# Designing a minibinder against a Streptomyces VCBS repeat-containing protein

The target was a VCBS repeat-containing protein from Streptomyces, possibly a single domain of it.

Target sequence: MTYWGHTGYKKCGTSTAAVDWNRDGRTDEVFVVAPDRTVWHTWKAAGRWVEMPGNGRADEMRGSAETGNPSRRCVIVYVDNASYHYWQNCFYNGRWHDWGVTG

Starting binder sequence: RIKLTLEDDGSLRVRVRFDDEDDGFDIRITFTGARSFRFRLGDDDDAYLSIDILDEDDDDVVYRVRARRRDDRETARVRVRRR

The predicted pose of the binder on its target:
Amino acid sequence: MTYWGHTGYKKCGTSTAAVDWNRDGRTDEVFVVAPDRTVWHTWKAAGRWVEMPGNGRADEMRGSAETGNPSRRCVIVYVDNASYHYWQNCFYNGRWHDWGVTG
Amino acid sequence: RIKLTLEDDGSLRVRVRFDDEDDGFDIRITFTGARSFRFRLGDDDDAYLSIDILDEDDDDVVYRVRARRRDDRETARVRVRRR
């Protein structure tokens, strides 16, 4: 699949999270689960698909959440055979803060 | 108290107030088509948001939203018109 000329592979049957962070009607960042269960993202300036920090493994893409106080941008994924199915990785203070359990 | 707004781009804005203070949440969520979504709020590990789609058609979506922070919790069932 291709965004801004950046071509990558998405796990069949999973969703793409194309997120409009700036609320201007244009996609700013895209998140997918790859066939090997790794989680990747890309944005226009990236030049390529990049694996999400933390080397997470997931089975489905569930979406994103953004808060403004505190300011956070998060991606949420689903893991099939785990004690906790929902996991998230959030961007704040200039970096992604690794995968953590949602519940 | 919980208020939901379905934005023109398909994202869902969720506003939660637990009391009369500014102690609450304002969150924008982009679903990927799954009927359930979970999110942990803030750095305090006891804050939690759960959203389920109970029903939907071309005109409306019915959500069940559950929010919890420490001893406070709110639940709402909200019908939102697509636009």

All structures and effects on binding described here were predicted by computer, not measured in a laboratory.

## The binder's third and fourth strands and nearby loops

Trial 1 put arginine in place of the binder's Ile27 and proline in place of its Phe39. With these substitutions, predicted binding weakened greatly. Ile27, on the third strand, had rested on target Thr67, and Phe39, on the fourth, against target Ala65, Thr67, Cys74, Ile76 and Gln88. The variant could not be placed reliably. Proline disrupts strands, but either substitution could have been responsible.

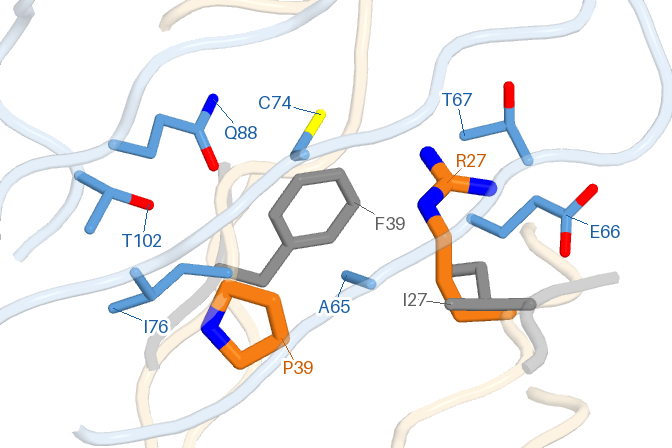
Arginine in place of Ile27 and proline in place of Phe39, with old side chains gray, new ones orange, and target residues, including Ala65, Thr67 and Cys74, blue. Dashes in these pictures mark polar contacts in a single prediction; the discussion ignores those that don't recur across predictions.

Trial 2 tested asparagine in place of Ile27 and valine in place of Thr32. The modelled interface was plausibly as stable as before. In the loop between the strands, valine kept the backbone pairing with target Arg62 but lost threonine's other hydrogen bonds, while Asn27 only grazed the target. These losses had little apparent cost, and the starting design was retained.

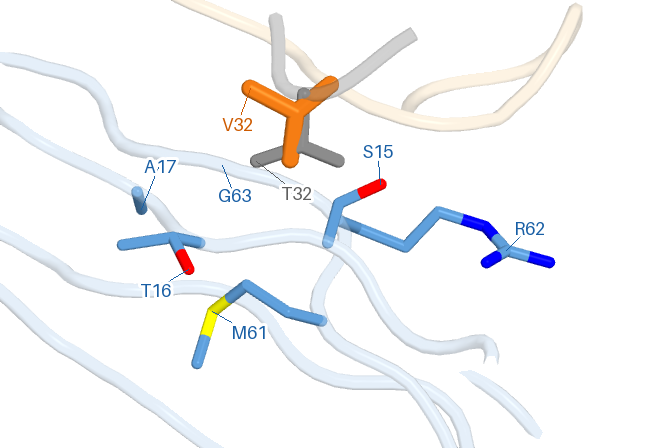
Valine in place of Thr32, near target Ser15, Met61 and Arg62.

Trial 3 put glycine in place of Ala34, in the same loop. Of the starting design and this variant, the better predicted binder was the variant. Alanine's packing against target Arg62 largely disappeared and Thr32 lost some contacts, but Gly33 gained a backbone hydrogen bond to that arginine. Glycine's flexibility may have let the loop settle differently. Gly34 was carried forward.

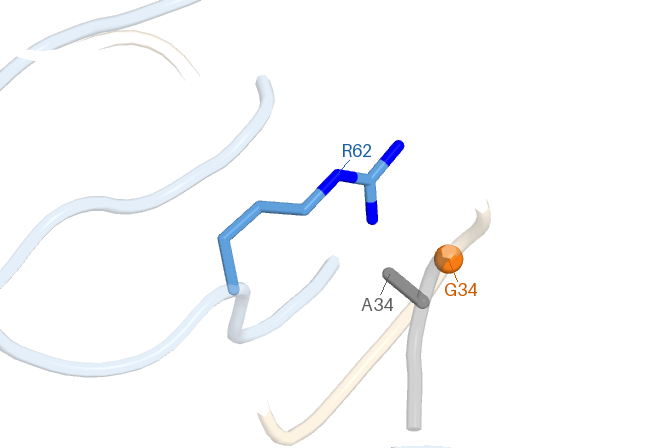
Glycine in place of Ala34, beside target Arg62.

Trial 4 combined glutamate in place of Asp9 with serine in place of Ile27. Computationally, this binder bound comparably to the best design so far. Loop position 9 no longer held a negative charge near target Asp20, and Ser27 hydrogen-bonded to target Thr67. Losing the Gly33 bond may have offset these changes, and neither substitution was kept.

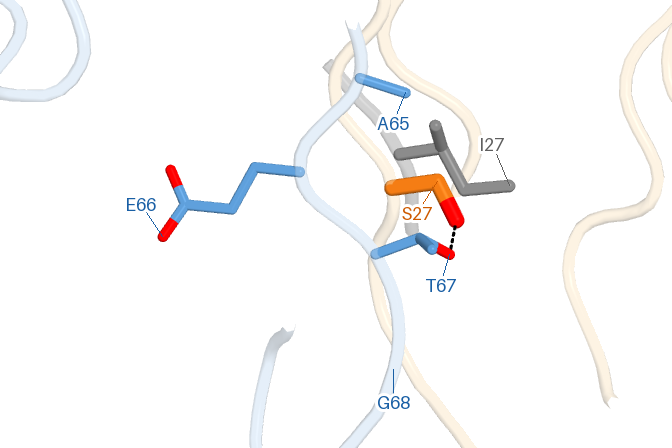
Serine in place of Ile27, near target Glu66, Thr67 and Gly68.

Trial 5 introduced tyrosine in place of Phe31 and methionine in place of Ser36. Together they left the predicted hold on the target looser. Either ring at third-strand position 31 scarcely reached the target. On the fourth strand, methionine traded serine's side-chain hydrogen bond to target Tyr86 for packing and a backbone bond, and lost the bond to target Arg62. Neither substitution was tested alone.

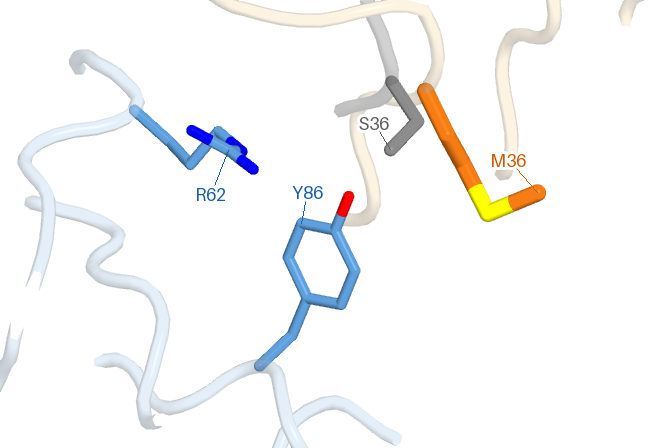
Methionine in place of Ser36, with target Arg62 and Tyr86.

Trial 6 put tyrosine in place of Phe39 and serine in place of Gly42, both on the fourth strand. With this pair, predicted binding improved. Tyrosine kept most of the ring's packing and added hydrogen bonds to target Thr67 and Arg72, and the backbones of Arg40 and Leu41 also bonded to that arginine. Ser42 made no lasting contact, so the tyrosine hydroxyl offered a plausible but unproven explanation. Both substitutions were carried forward.

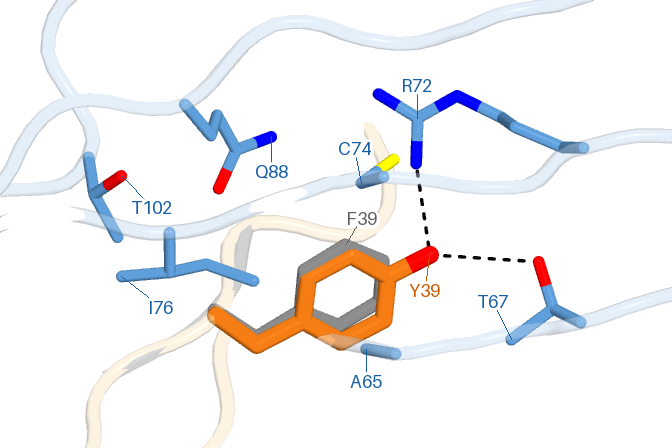
Tyrosine in place of Phe39, among target Ala65, Thr67, Arg72, Cys74 and Gln88.

Trial 7 tested isoleucine in place of Thr32. The resulting interface was modelled as plausibly less stable. Lacking a hydroxyl, isoleucine lost the side-chain hydrogen bond to the backbone of target Arg62. The Gly33 bond also vanished, as did Tyr39's contact with target Thr67. Valine had been tolerated in an earlier pair, so these wider losses may have mattered more than the hydroxyl itself.

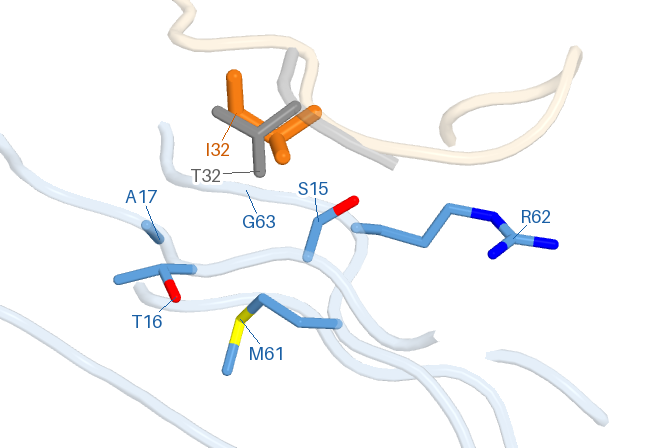
Isoleucine in place of Thr32, near target Ser15, Met61 and Arg62.

## Around the target's Ala65, Thr67 and Thr102

Trial 8 put phenylalanine in place of Leu41, on the fourth strand. Between this variant and the best design so far, the prediction favored the latter. The backbone bond to target Arg72 survived, but both position 41 and Tyr39 lost contact with target Thr67. Leucine's branched side chain perhaps fitted there better than this particular ring.

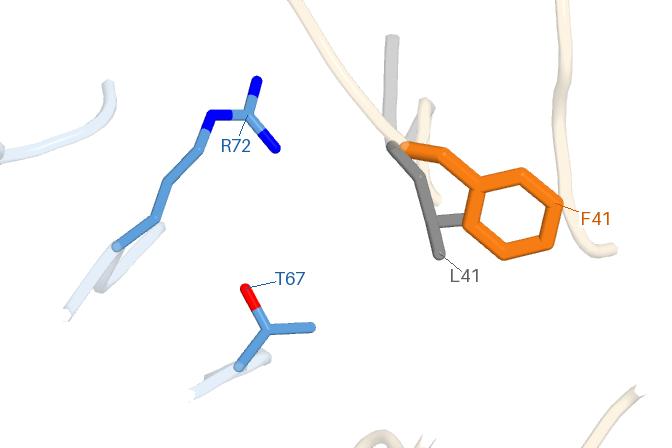
Phenylalanine in place of Leu41, with target Thr67 and Arg72.

Trial 9 introduced leucine in place of Ile29, on the third strand. Computationally, the variant bound less favorably than the best design so far. Both isomers touched target Ala65, but Phe37 lost its packing against target Ser64 and Ala65, and the Gly33 bond disappeared. Isoleucine's shape may have helped position its neighbors.

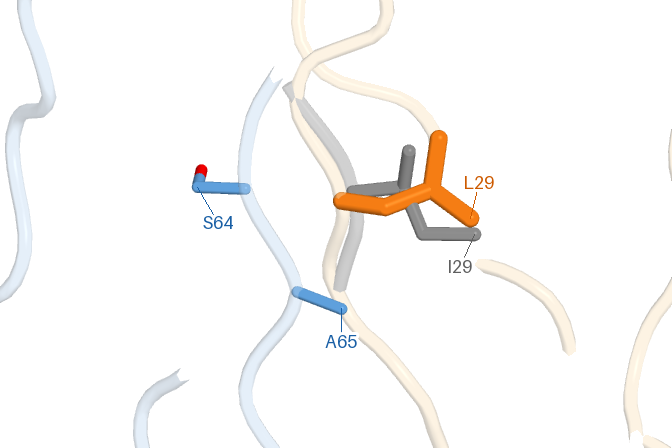
Leucine in place of Ile29, beside target Ser64 and Ala65.

Trial 10 paired tryptophan in place of Leu41 with arginine in place of Tyr48, on the fifth strand. The pair left the predicted hold about as it was. Unlike phenylalanine, tryptophan stayed against target Thr67, although hydrogen bonds to target Arg72 were lost. Arg48 only brushed target Thr102, where tyrosine had packed, but Arg38 gained contact there, perhaps compensating. Neither substitution was kept.

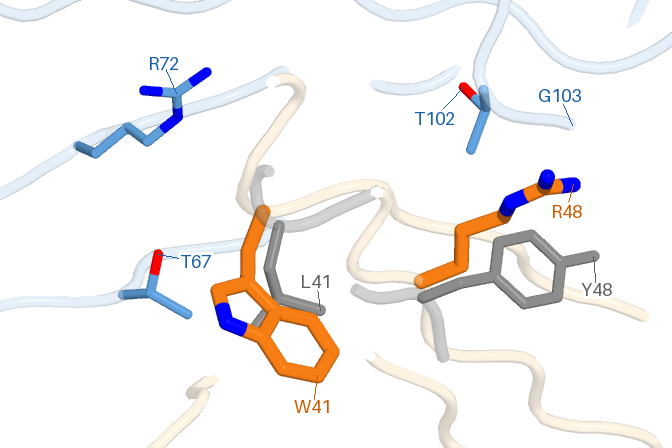
Tryptophan in place of Leu41 and arginine in place of Tyr48, with target Thr67, Arg72 and Thr102.

Trial 11 put threonine in place of Ile29. With this substitution, computed binding weakened. Threonine preserved the branching near the backbone and still met target Ala65, yet Phe37 again lost that alanine and Gly33 its bond. Branching alone seemed insufficient without isoleucine's nonpolar bulk.

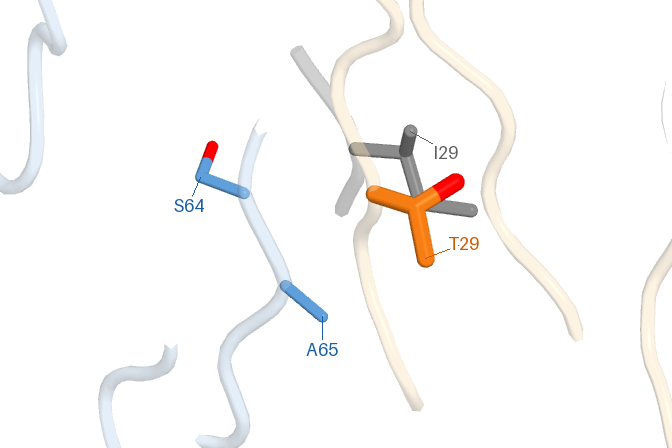
Threonine in place of Ile29, beside target Ser64 and Ala65.

Trial 12 tested glutamine in place of Tyr39. The predicted interface was plausibly far less stable. Of tyrosine's target partners, only Ala65 remained, and the binder's Ile29, Leu41 and Tyr48 lost packing too. A flexible polar side chain apparently could not replace a broad ring that helped organize the surrounding contacts.

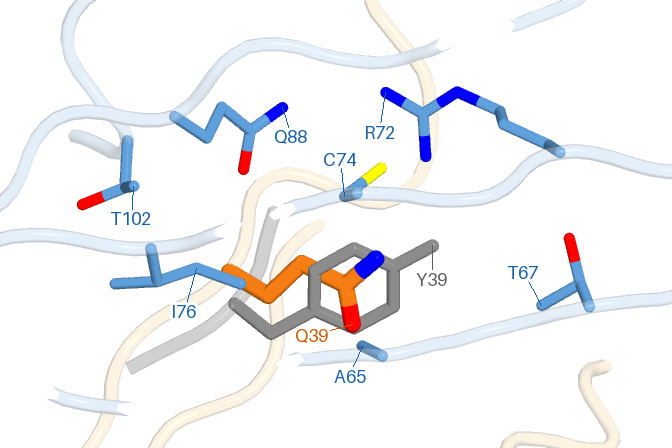
Glutamine in place of Tyr39, among target Ala65, Thr67, Arg72 and Cys74.

Trial 13 put valine in place of Arg38, on the fourth strand. Of this variant and the best design so far, the latter was by far the better predicted binder. Valine still lay against target Tyr86, as arginine had, but Tyr39 and Leu41 lost target Thr67. The contact at position 38 itself did not explain so large a drop.

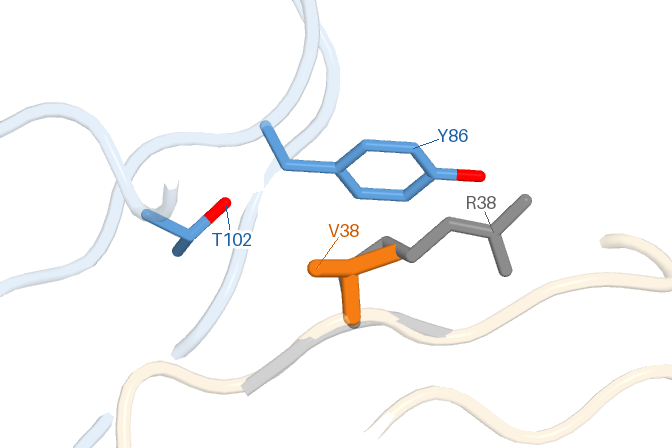
Valine in place of Arg38, with target Tyr86 and Thr102.

## The strand pairing at target Glu66 and the flank at target Thr102

Trial 14 combined tryptophan in place of Arg28 with serine in place of Ile29. Computationally, this binder bound much less favorably than the best design so far. Tryptophan removed a positive charge near target Arg23 and kept the backbone pairing with target Glu66, but lost the salt bridge to it. Ser29 still touched target Ala65. The binder shifted, breaking loop bonds from Thr32 and Gly33, and either substitution could have contributed.

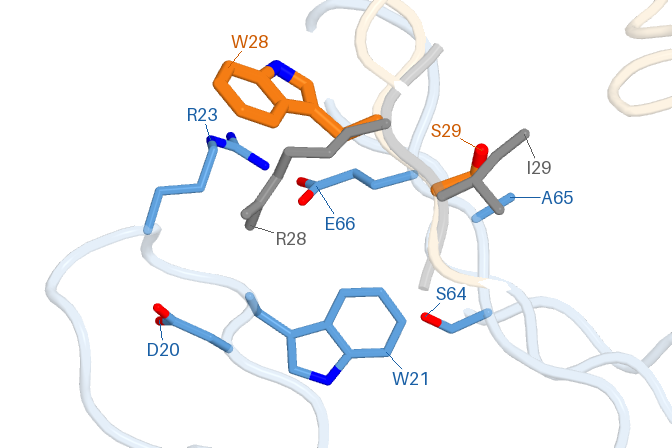
Tryptophan in place of Arg28 and serine in place of Ile29, near target Arg23, Ala65 and Glu66.

Trial 15 introduced tryptophan in place of Tyr48. This left the modelled hold on the target looser. The larger ring reached target Gly103 as well as Thr102, and Asp43 gained a salt bridge to target Arg72. However, Leu41 lost its packing against target Thr67, which may have outweighed those additions.

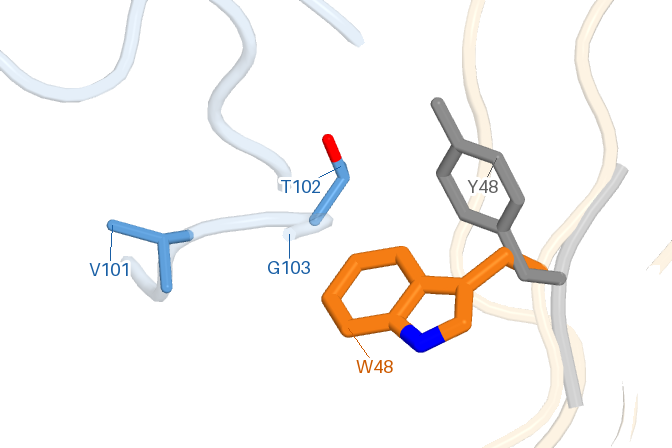
Tryptophan in place of Tyr48, beside target Val101, Thr102 and Gly103.

Trial 16 put arginine in place of Asp26, on the third strand. With this charge reversal, predicted binding weakened. Both side chains merely skimmed target Glu66 and Thr67, so direct contacts offered little explanation. Leu41 again came away from target Thr67, suggesting an indirect effect.

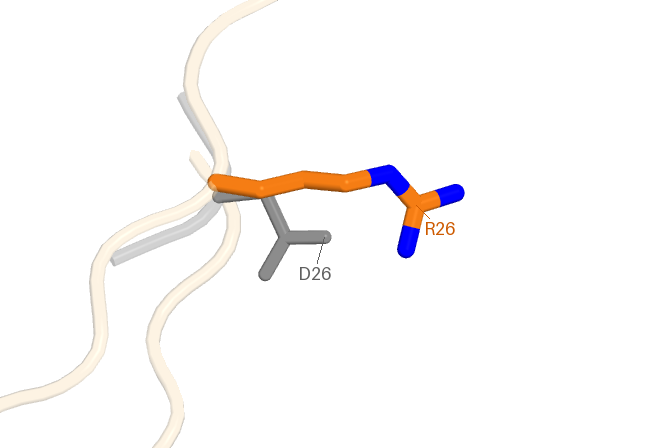
Arginine in place of Asp26, with no target residue near enough to draw.

Trial 17 tested threonine in place of Asp26 and glutamine in place of Arg40. The computed interface was plausibly much less stable. Position 26 remained peripheral. Gln40 kept its backbone bonds but lost arginine's hydrogen bond to the backbone of target Thr102, perhaps for lack of reach. Contacts from Tyr39 and Leu41 to target Thr67 also diminished. The two substitutions' effects could not be separated.

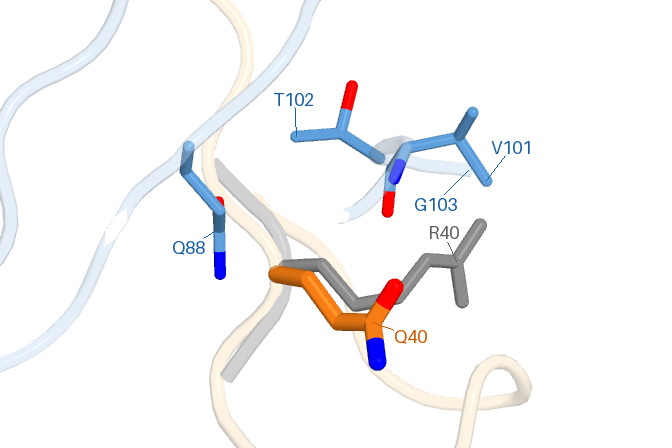
Glutamine in place of Arg40, near target Gln88, Val101 and Thr102.

Trial 18 paired asparagine in place of Ile27 with methionine in place of Ile29. Between this variant and the best design so far, the prediction strongly favored the latter. Asn27 exchanged packing against target Thr67 for a hydrogen bond, and Met29 still met target Ala65, but Phe37 and Tyr39 lost some packing. Earlier trials cast more suspicion on position 29, although methionine was never tested alone.

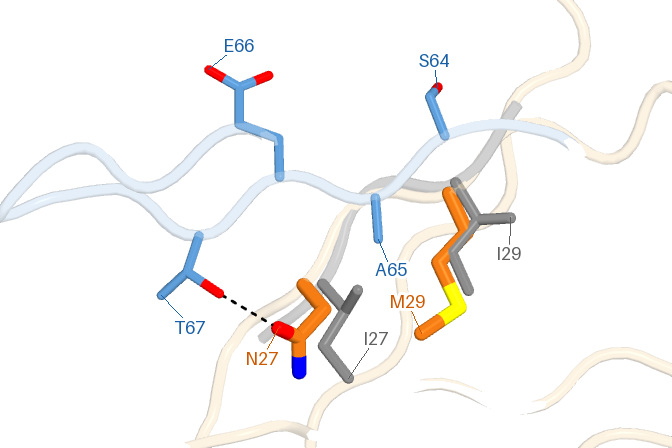
Asparagine in place of Ile27 and methionine in place of Ile29, along target Ser64 to Thr67.

## What this target wants from a binder

The best design overall came from trial 6 and carried Gly34, Tyr39 and Ser42. It was predicted to bind far better than the starting design, with a confidently modelled interface.

Final binder sequence: RIKLTLEDDGSLRVRVRFDDEDDGFDIRITFTGGRSFRYRLSDDDDAYLSIDILDEDDDDVVYRVRARRRDDRETARVRVRRR

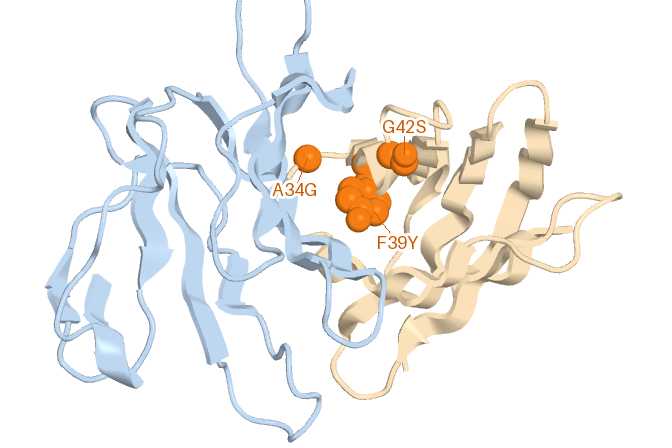
The final complex, with the target pale blue, the binder pale orange and side chains that differ from the start as orange spheres.

The predictions favored a binder whose third strand paired, through the backbones of Arg28 and Thr30, with target Glu66 and Ser64, followed by a loop in which glycine at 34 accompanied bonds from Thr32 and Gly33 to target Arg62. Aromatic rings carried the broadest packing: phenylalanine at 37, and at 39 a tyrosine that also hydrogen-bonded to target Thr67 and Arg72. Isoleucine at 29, leucine at 41, arginine at 38, tyrosine at 48 and aspartate at 26 each outperformed their single replacements. Support for Arg28, Ser36 and Arg40, with their polar contacts, came only from paired substitutions, as did signs of tolerance at 9 and 27.

The predictions disfavored removing the ring at 39, putting valine at 38 or reshaping the side chain at 29. They also generally disfavored substitutions that drew Phe37 away from target Ala65, or Tyr39 and Leu41 away from target Thr67, even when new contacts formed elsewhere.